# A helical minibinder against a Nakamurella monooxygenase

We began with a minibinder of 65 residues, two helices joined by a loop, resting against a largely helical patch of the antibiotic biosynthesis monooxygenase from Nakamurella.

The target: MTVELICRFTDVDDEFVHRARRAVALLAAQEMCIEVRLSRSTEDPRSFALTAEFDSFTGYRRSLSPFDVRTVVIPFLSEAQQSESAVLEVLMQSRDGVLSEPEVIVDPNAVQPRAAAQAP

The starting binder: SEEIKELEEIIKLLEKFIQQAIQEYKEIPEYYDVPEEEERKWLEKLINHYYNFKAELEEELKALQ

In silico complex, binder last:
């Protein structure tokens, strides 16, 4: 299952891209991170989007645990608009014009006890 | 003195991360996409990563004192 992190940043200051460089580099260096992209809006120069692709949900979760990632990347990502940030299961993607449909977990609770689903 | 204070704060944060990881190691959370034994091995690596970094920072702190 391929997982995508999307974060959107609005009304950022002039130092935003400078701060982002280290966070993007650290995240891109994670073994289970396939791709990281930081993009600026063509309509609003103070609006940005970060997207990151991981080989699995476990890959996403584990990539955020090393000390430098937890202390540099997570605070940077917290600058994002919380309502416009998400962790998503990739259902379809194309590379070089070739469409693929990564394997999905039909029921993410199929291997979890119901009590784990009730935890905060 | 400012360097010492910063290192002490980082070491305290790292100790917090270590305790969180040890607690997860004692009671492995159930994840639908990974076997328990694989998560255990990964947590061992994570805990070692934190301890190795803490040891490096403690050496640096000692050198400043």
């Amino acid at each position: 299952m391929t997982v995508e992190l999307i974060c959107r940043f609005t009304d950022v200051d002039d130092e935003f891209v400078h701060r982002a460089r280290r966070a993007v580099a650290l995240l891109a260096a994670q073994e289970m991170c396939i791709e990281v992209r930081l993009s600026r809006s063509t309509e609003d120069p103070r609006s940005f989007a970060l997207t990151a692709e991981f080989d699995s949900f476990t890959g996403y979760r584990r990539s955020l645990s090393p000390f430098d990632v937890r202390t540099v990347v997570i605070p940077f990502l917290s600058e994002a608009q919380q309502s416009e940030s998400a962790v998503l299961e990739v259902l379809m993607q194309s590379r070089d014009g070739v469409l693929s449909e990564p394997e999905v977990i039909v029921d993410p609770n199929a291997v979890q006890p119901r009590a784990a689903a009730q935890a905060p | 003195s400012e360097e010492i204070k910063e290192l002490e704060e980082i070491i305290k944060l790292l100790e917090k991360f270590i305790q969180q990881a040890i607690q997860e190691y004692k009671e492995i959370p159930e994840y639908y996409d990974v076997p328990e034994e694989e998560e255990r091995k990964w947590l061992e690596k994570l805990i070692n990563h934190y301890y190795n970094f803490k040891a490096e920072l403690e050496e640096e702190l000692k050198a400043l004192q």

The binder gathered Ile10, Leu14, Phe17, Tyr50 and Phe53 around the target's Phe67. Further along, its Trp42 and Leu46 covered target Ser65, its Glu39 paired with target Arg61 and Arg62, and its loop residue Asp33 hydrogen-bonded to target Thr58. However believable, these structures and all the binding effects were computed, not measured. Each variant was built from the best design so far, the current lead, and compared with it.

## 1. E27N and F53T

Binder Glu27, in the loop, had no lasting contact, while Phe53 in the second helix leaned on target Phe67. The variant was superior by the score and became the current lead. Asn27 found no partner either, and Thr53 still touched Phe67. A smaller neighbour may have suited that ring, though neither mutation was tested alone.

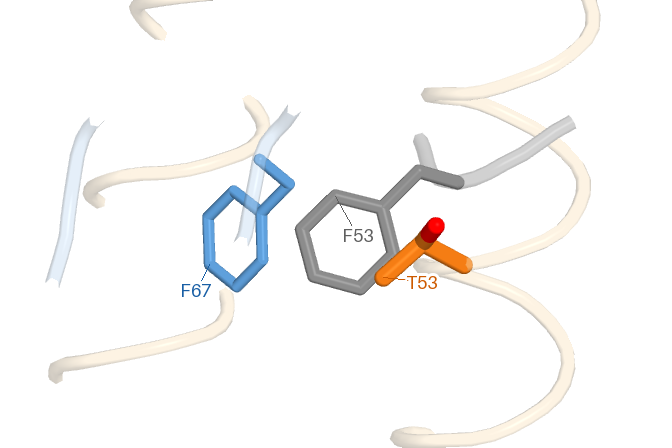
F53T beside target Phe67, with the old side chain gray, the new one orange and the target blue. In every panel, a dashed line is a polar contact in that particular model; the text follows the consensus of the predictions, so the two can differ.

## 2. L14F and E39D

Leu14, in the binder's first helix, lay against target Phe67, and Glu39, in the second, formed salt bridges with target Arg61 and Arg62. The pair was predicted to be severely damaging. No reliable pose emerged, so either the bulkier ring or the shorter acid could have been responsible.

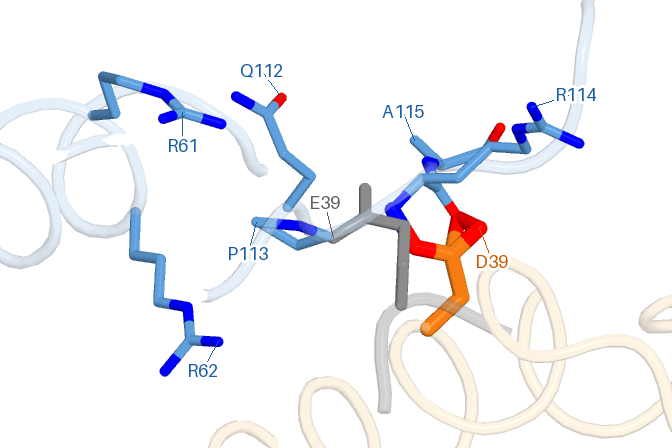
E39D with target Arg61, Arg62 and the stretch from Gln112 to Ala115.

## 3. L14F

What about changing only Leu14, the binder residue beside target Phe67? This was far inferior by the score, and the binder could not be placed with confidence. The phenylalanine was therefore enough to cause a large loss, probably because there was no room for its ring.

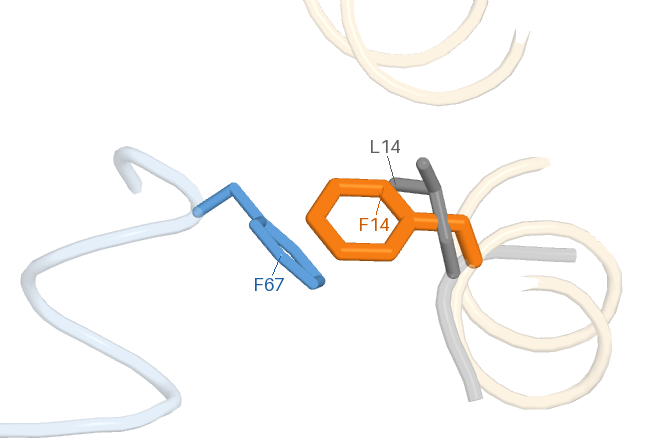
L14F laid onto the earlier pose, next to target Phe67.

## 4. Y32F

In the binder's loop, Tyr32 rested on target Gln118. Removing its hydroxyl was predicted to be advantageous, and the mutation was carried forward. Phe32 now met different target residues: Met1, Phe57 and Ile105. Burying a hydroxyl without a partner is costly, so the plain ring probably settled more easily among these nonpolar side chains.

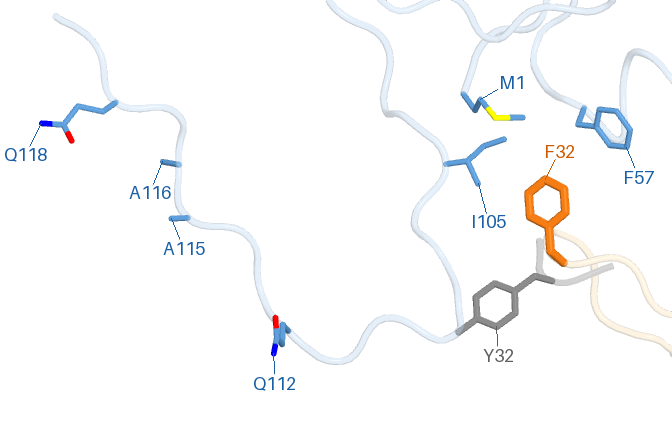
Y32F among target residues including Met1, Phe57, Ile105 and Gln118.

## 5. E39Q and Y50R

Binder Glu39 held the target's arginine pair, while Tyr50 touched target Phe67 and hydrogen-bonded to Arg70 and the Ser65 backbone. By the score, the variant was greatly inferior, and it had no dependable pose. Removing an acid and adding a positive charge plausibly clashed with this arginine-rich surface, though the two effects could not be separated.

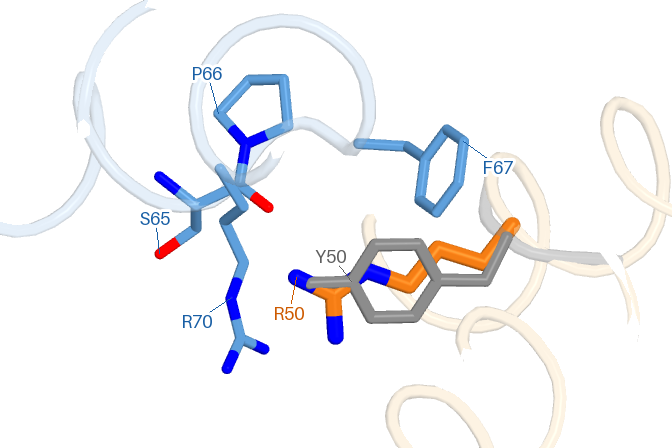
Y50R laid onto the earlier pose, with target Ser65, Pro66, Phe67 and Arg70.

## 6. L13A, E38R and E39D

Binder Leu13 only grazed target Thr71, and Glu38 only grazed target Arg62, whereas Glu39 bridged to both Arg61 and Arg62. Together the mutations were predicted to be very damaging. There was no trustworthy complex to inspect, but reversing one charge and shortening the acid beside it may have spoiled the match to the arginines.

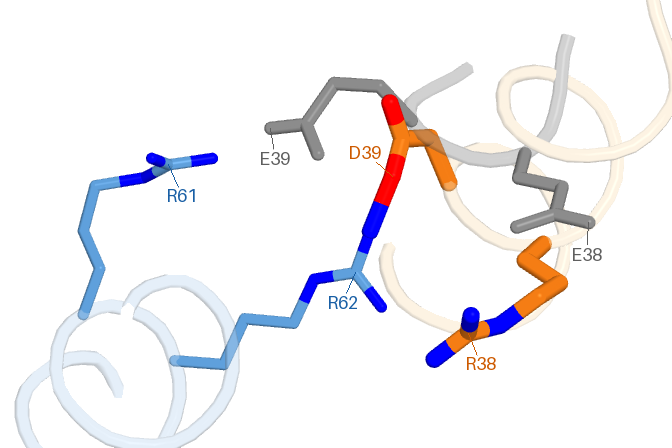
E39D and E38R with target Arg61 and Arg62.

## 7. E39M

Here the only residue changed was binder Glu39, the partner of target Arg61 and Arg62. Methionine proved far inferior by the score and left the binder's placement uncertain. Since it is similarly long and flexible but uncharged, the likely lesson was that this position needed its negative charge.

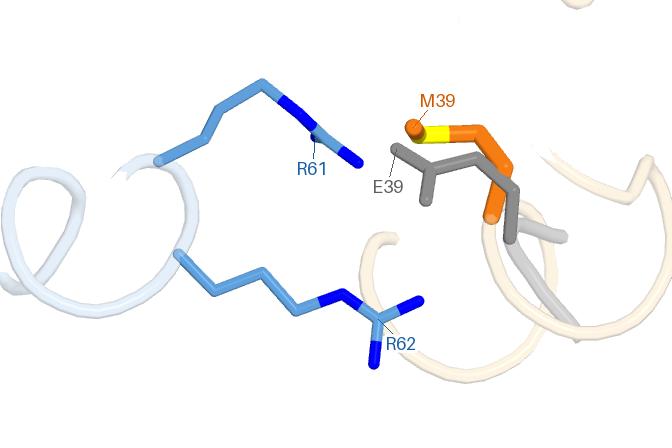
E39M laid onto the earlier pose, near target Arg61 and Arg62.

## 8. L14A, E30Y and V34A

Binder Leu14 touched target Phe67. In the loop, Glu30 had no steady partner, and Val34 brushed target Thr58, Arg61 and Arg62. The combination was predicted to be advantageous, and all three mutations entered the current lead.

Ala14 still met target Phe67, and binder Leu57 now joined it there. Tyr30 lay against target Pro113, while Ala34 kept the same light contacts. Extra room around Phe67 and an aromatic ring against proline were both plausible gains, but no single mutation could claim the credit.

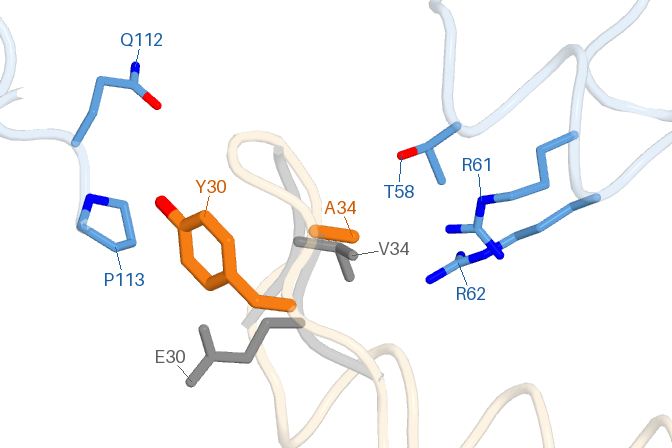
V34A and E30Y with target Thr58, Arg61, Arg62, Gln112 and Pro113.

## 9. W42Y

The binder's Trp42 spread across target Arg62 and Ser65. With tyrosine there, the design was inferior by the score. Tyr42 touched Arg62 and hydrogen-bonded to its backbone, but no longer covered Ser65. The binder's loop also loosened: Tyr31 left target Arg61, Phe32 left Ile105, and Asp33 lost its bond to the Thr58 backbone. Tryptophan's broader ring may have helped seat this whole region.

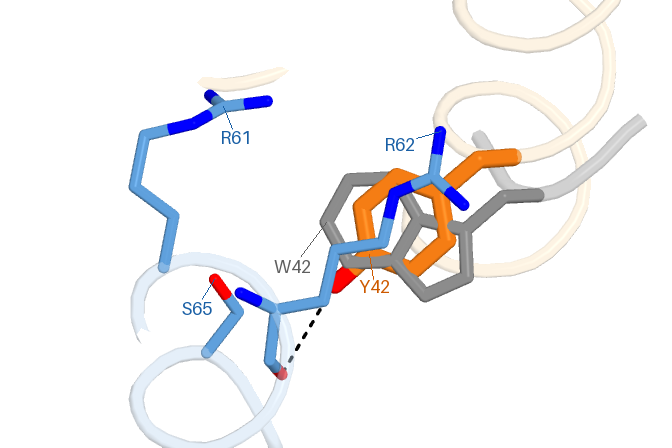
W42Y with target Arg61, Arg62 and Ser65.

## 10. I10L and D33E

Binder Ile10 sat against target Phe67, and Asp33 hydrogen-bonded to the side chain and backbone of target Thr58. The mutations were predicted to be tolerated, with no clear gain, so the current lead stayed. Leu10 still reached Phe67, but the pose shifted, Glu33 had no stable contact, and binder Tyr31 and Phe32 parted from target Arg61 and Ile105. The contacts did not explain why this cost so little.

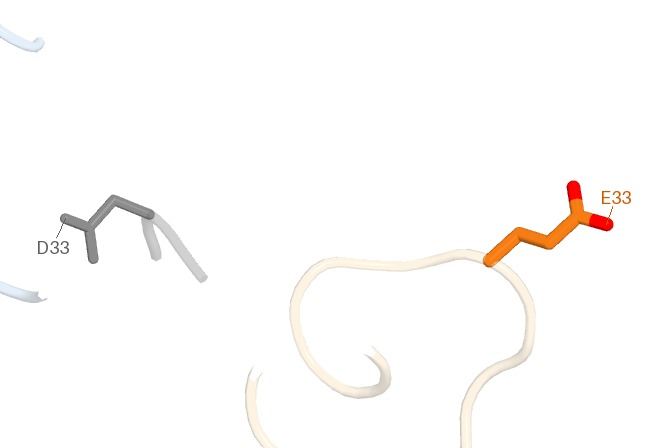
D33E with the old binder laid onto the new pose and no target residue near enough to draw.

## 11. F32I and L57M

Binder Phe32 nestled among target Met1, Ile105 and Val106, while Leu57 touched target Phe67. This variant came out inferior by the score. In a shifted pose, Ile32 merely skimmed target Arg61, Met57 had no lasting contact, and binder Tyr31 lost its hold on Arg61. Poorer nonpolar packing at either mutated site could have accounted for the loss.

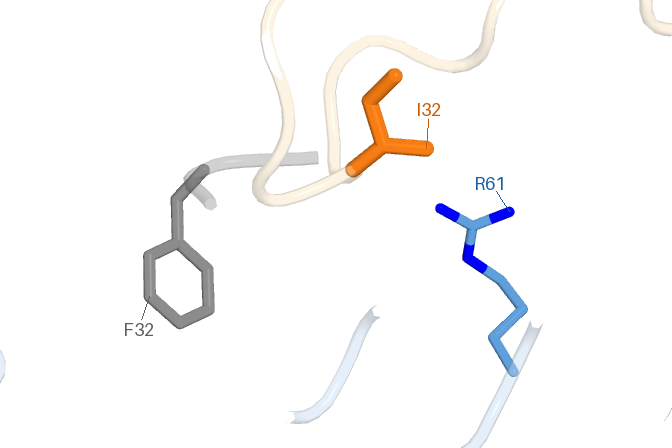
F32I near target Arg61, with the old binder laid onto the new pose.

## 12. A14T, F17L and W42Q

Binder Ala14 met target Phe67, Phe17 spanned target Phe67, Arg70 and Thr71, and Trp42 covered target Arg62 and Ser65. Changing all three was predicted to be highly damaging, and no convincing pose remained. Giving up two broad aromatic surfaces was a likely cause, though threonine may also have crowded Phe67.

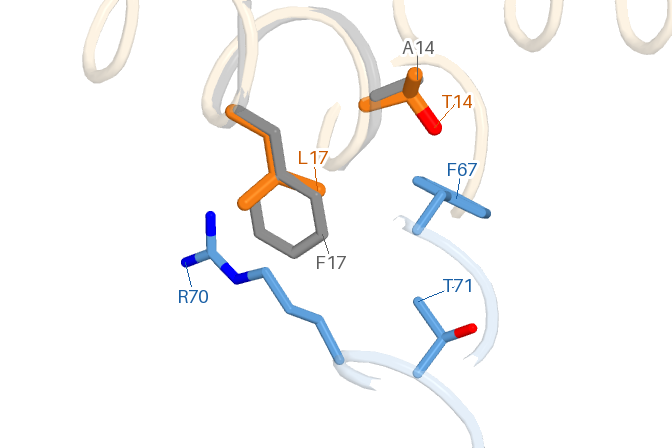
F17L and A14T laid onto the earlier pose, with target Phe67, Arg70 and Thr71.

## 13. E39R

We returned to binder Glu39 and its salt bridges with target Arg61 and Arg62. By the score, arginine was far inferior. The binder had no well-defined placement, presumably because a positive side chain facing two others replaced attraction with repulsion.

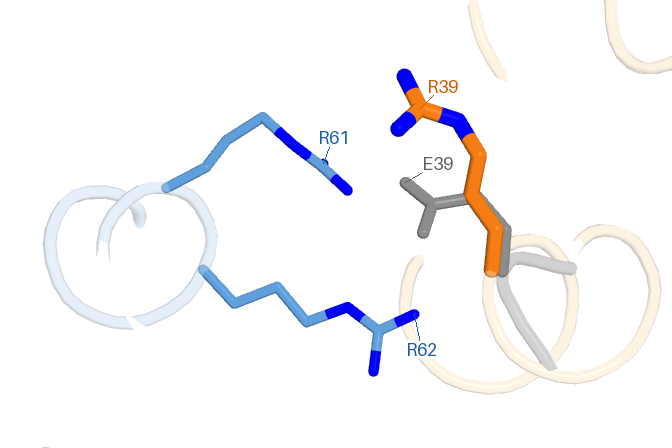
E39R laid onto the earlier pose, beside target Arg61 and Arg62.

## 14. Q20Y and W42E

Binder Gln20 hydrogen-bonded to target Arg70, and Trp42 lay over target Arg62 and Ser65. The prediction was strongly damaging, with no reliable complex. An acid near Arg62 might sound attractive, but any such benefit apparently could not offset replacing the tryptophan and the glutamine together.

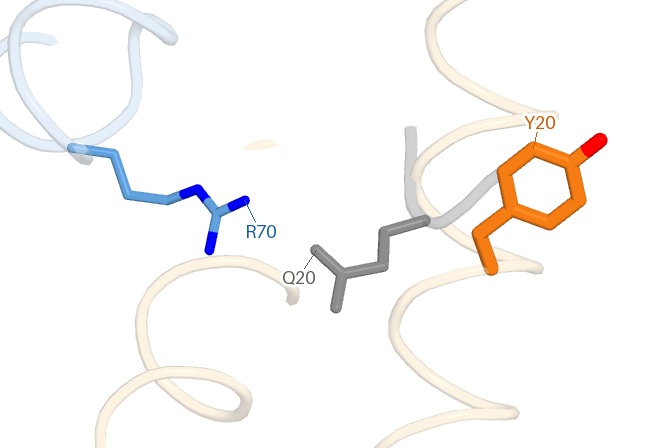
Q20Y with target Arg70.

## 15. Y30E and L46I

Binder Tyr30 rested on target Pro113, and Leu46 on target Ser65. The result was inferior by the score. Ile46 kept its Ser65 contact, but Glu30 found no steady partner, and binder Tyr31, Phe32 and Asp33 lost contacts with target Arg61, Ile105 and the Thr58 backbone. That pattern suggested, without proving, that Tyr30 helped anchor the loop.

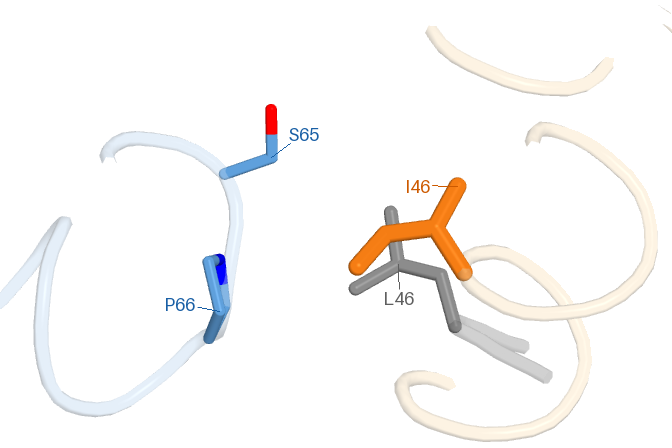
L46I with target Ser65 and Pro66.

## 16. F17W and E38Q

Binder Phe17 lay across target Phe67, Arg70 and Thr71, while Glu38 just reached target Arg62. These mutations were predicted to be damaging. Trp17 kept the same partners, Gln38 brushed target Arg62 and Asn109, and binder Glu39 gained a contact with target Val111. But the pose moved, separating binder Gln20, Tyr31 and Phe32 from target Arg70, Arg61 and Ile105, respectively. Perhaps the larger ring nudged the binder out of position.

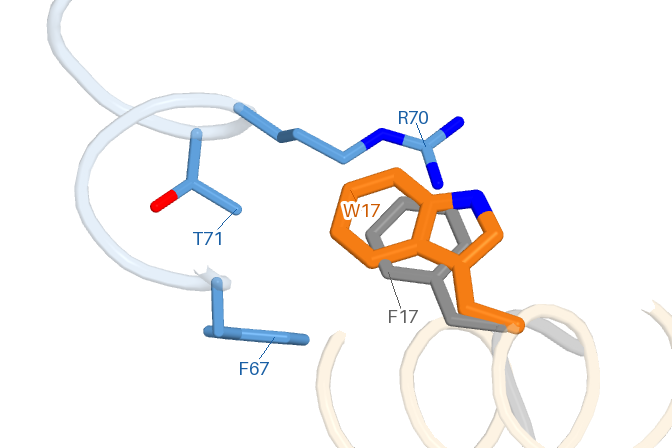
F17W with target Phe67, Arg70 and Thr71, the old binder laid onto the new pose.

## 17. A34H and E39D

Binder Ala34 lightly touched target Thr58, Arg61 and Arg62, and Glu39 paired with both arginines. Against the current lead, the variant was inferior by the score. His34 made no lasting contact, Asp39 bridged only to Arg62, and the loop again lost contacts with target Arg61, Ile105 and the Thr58 backbone. Aspartate may have been too short to serve both arginines, although the histidine could also have contributed.

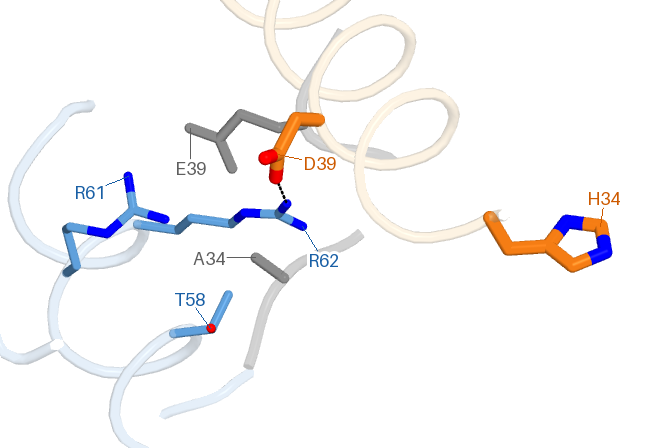
E39D and A34H with target Thr58, Arg61 and Arg62.

## 18. Y31R and L46I

Binder Tyr31 leaned on target Arg61, and Leu46 on target Ser65. The variant was about level by the score and was not carried forward. Both new side chains kept those partners. Arg31 brought a like charge close to Arg61, but binder Asp33 gained a salt bridge to that same arginine, which may have compensated.

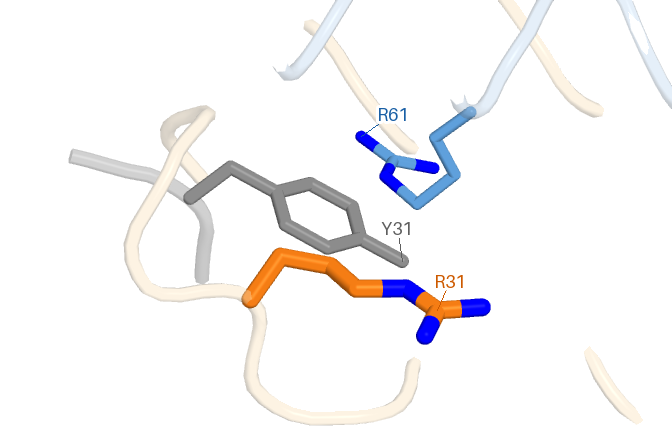
Y31R beside target Arg61.

## The final design and what the target favors

The best design overall was variant 8, carrying L14A, E27N, E30Y, Y32F, V34A and F53T. It was far superior to the start by the score, and its interface was predicted with confidence.

Its sequence: SEEIKELEEIIKLAEKFIQQAIQEYKNIPYYFDAPEEEERKWLEKLINHYYNTKAELEEELKALQ

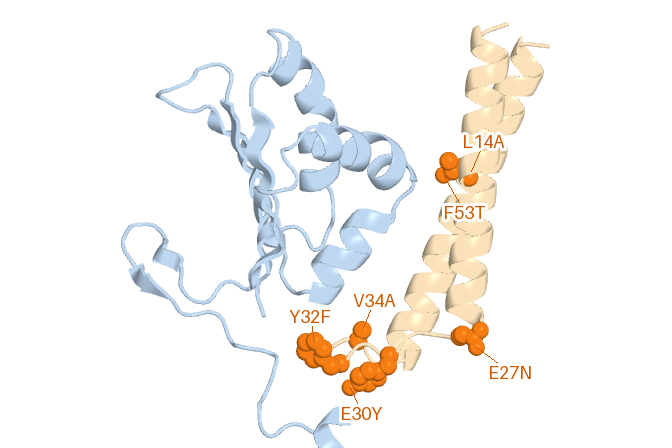
The whole final complex, with the target pale blue, the binder pale orange and the side chains changed from the start as orange spheres.

So what did this target want? The predictions favored a mostly nonpolar cradle for its Phe67, built from binder Ile10, Ala14, Phe17, His49, Tyr50, Thr53 and Leu57, with Gln20 and Tyr50 hydrogen-bonding to target Arg70. They favored glutamate at binder position 39, long enough to reach target Arg61 and Arg62, with tryptophan at 42 and an aliphatic residue at 46 over target Ser65. In the binder's loop, they favored a nonpolar ring at 32 against target Met1, Ile105 and Val106, and probably an aromatic residue at 30 against target Pro113.

Binder positions 10, 31, 33 and 46 accepted some change. The clearest things to avoid were a bulky ring at 14, a neutral or positive side chain at 39, and a smaller replacement for Trp42.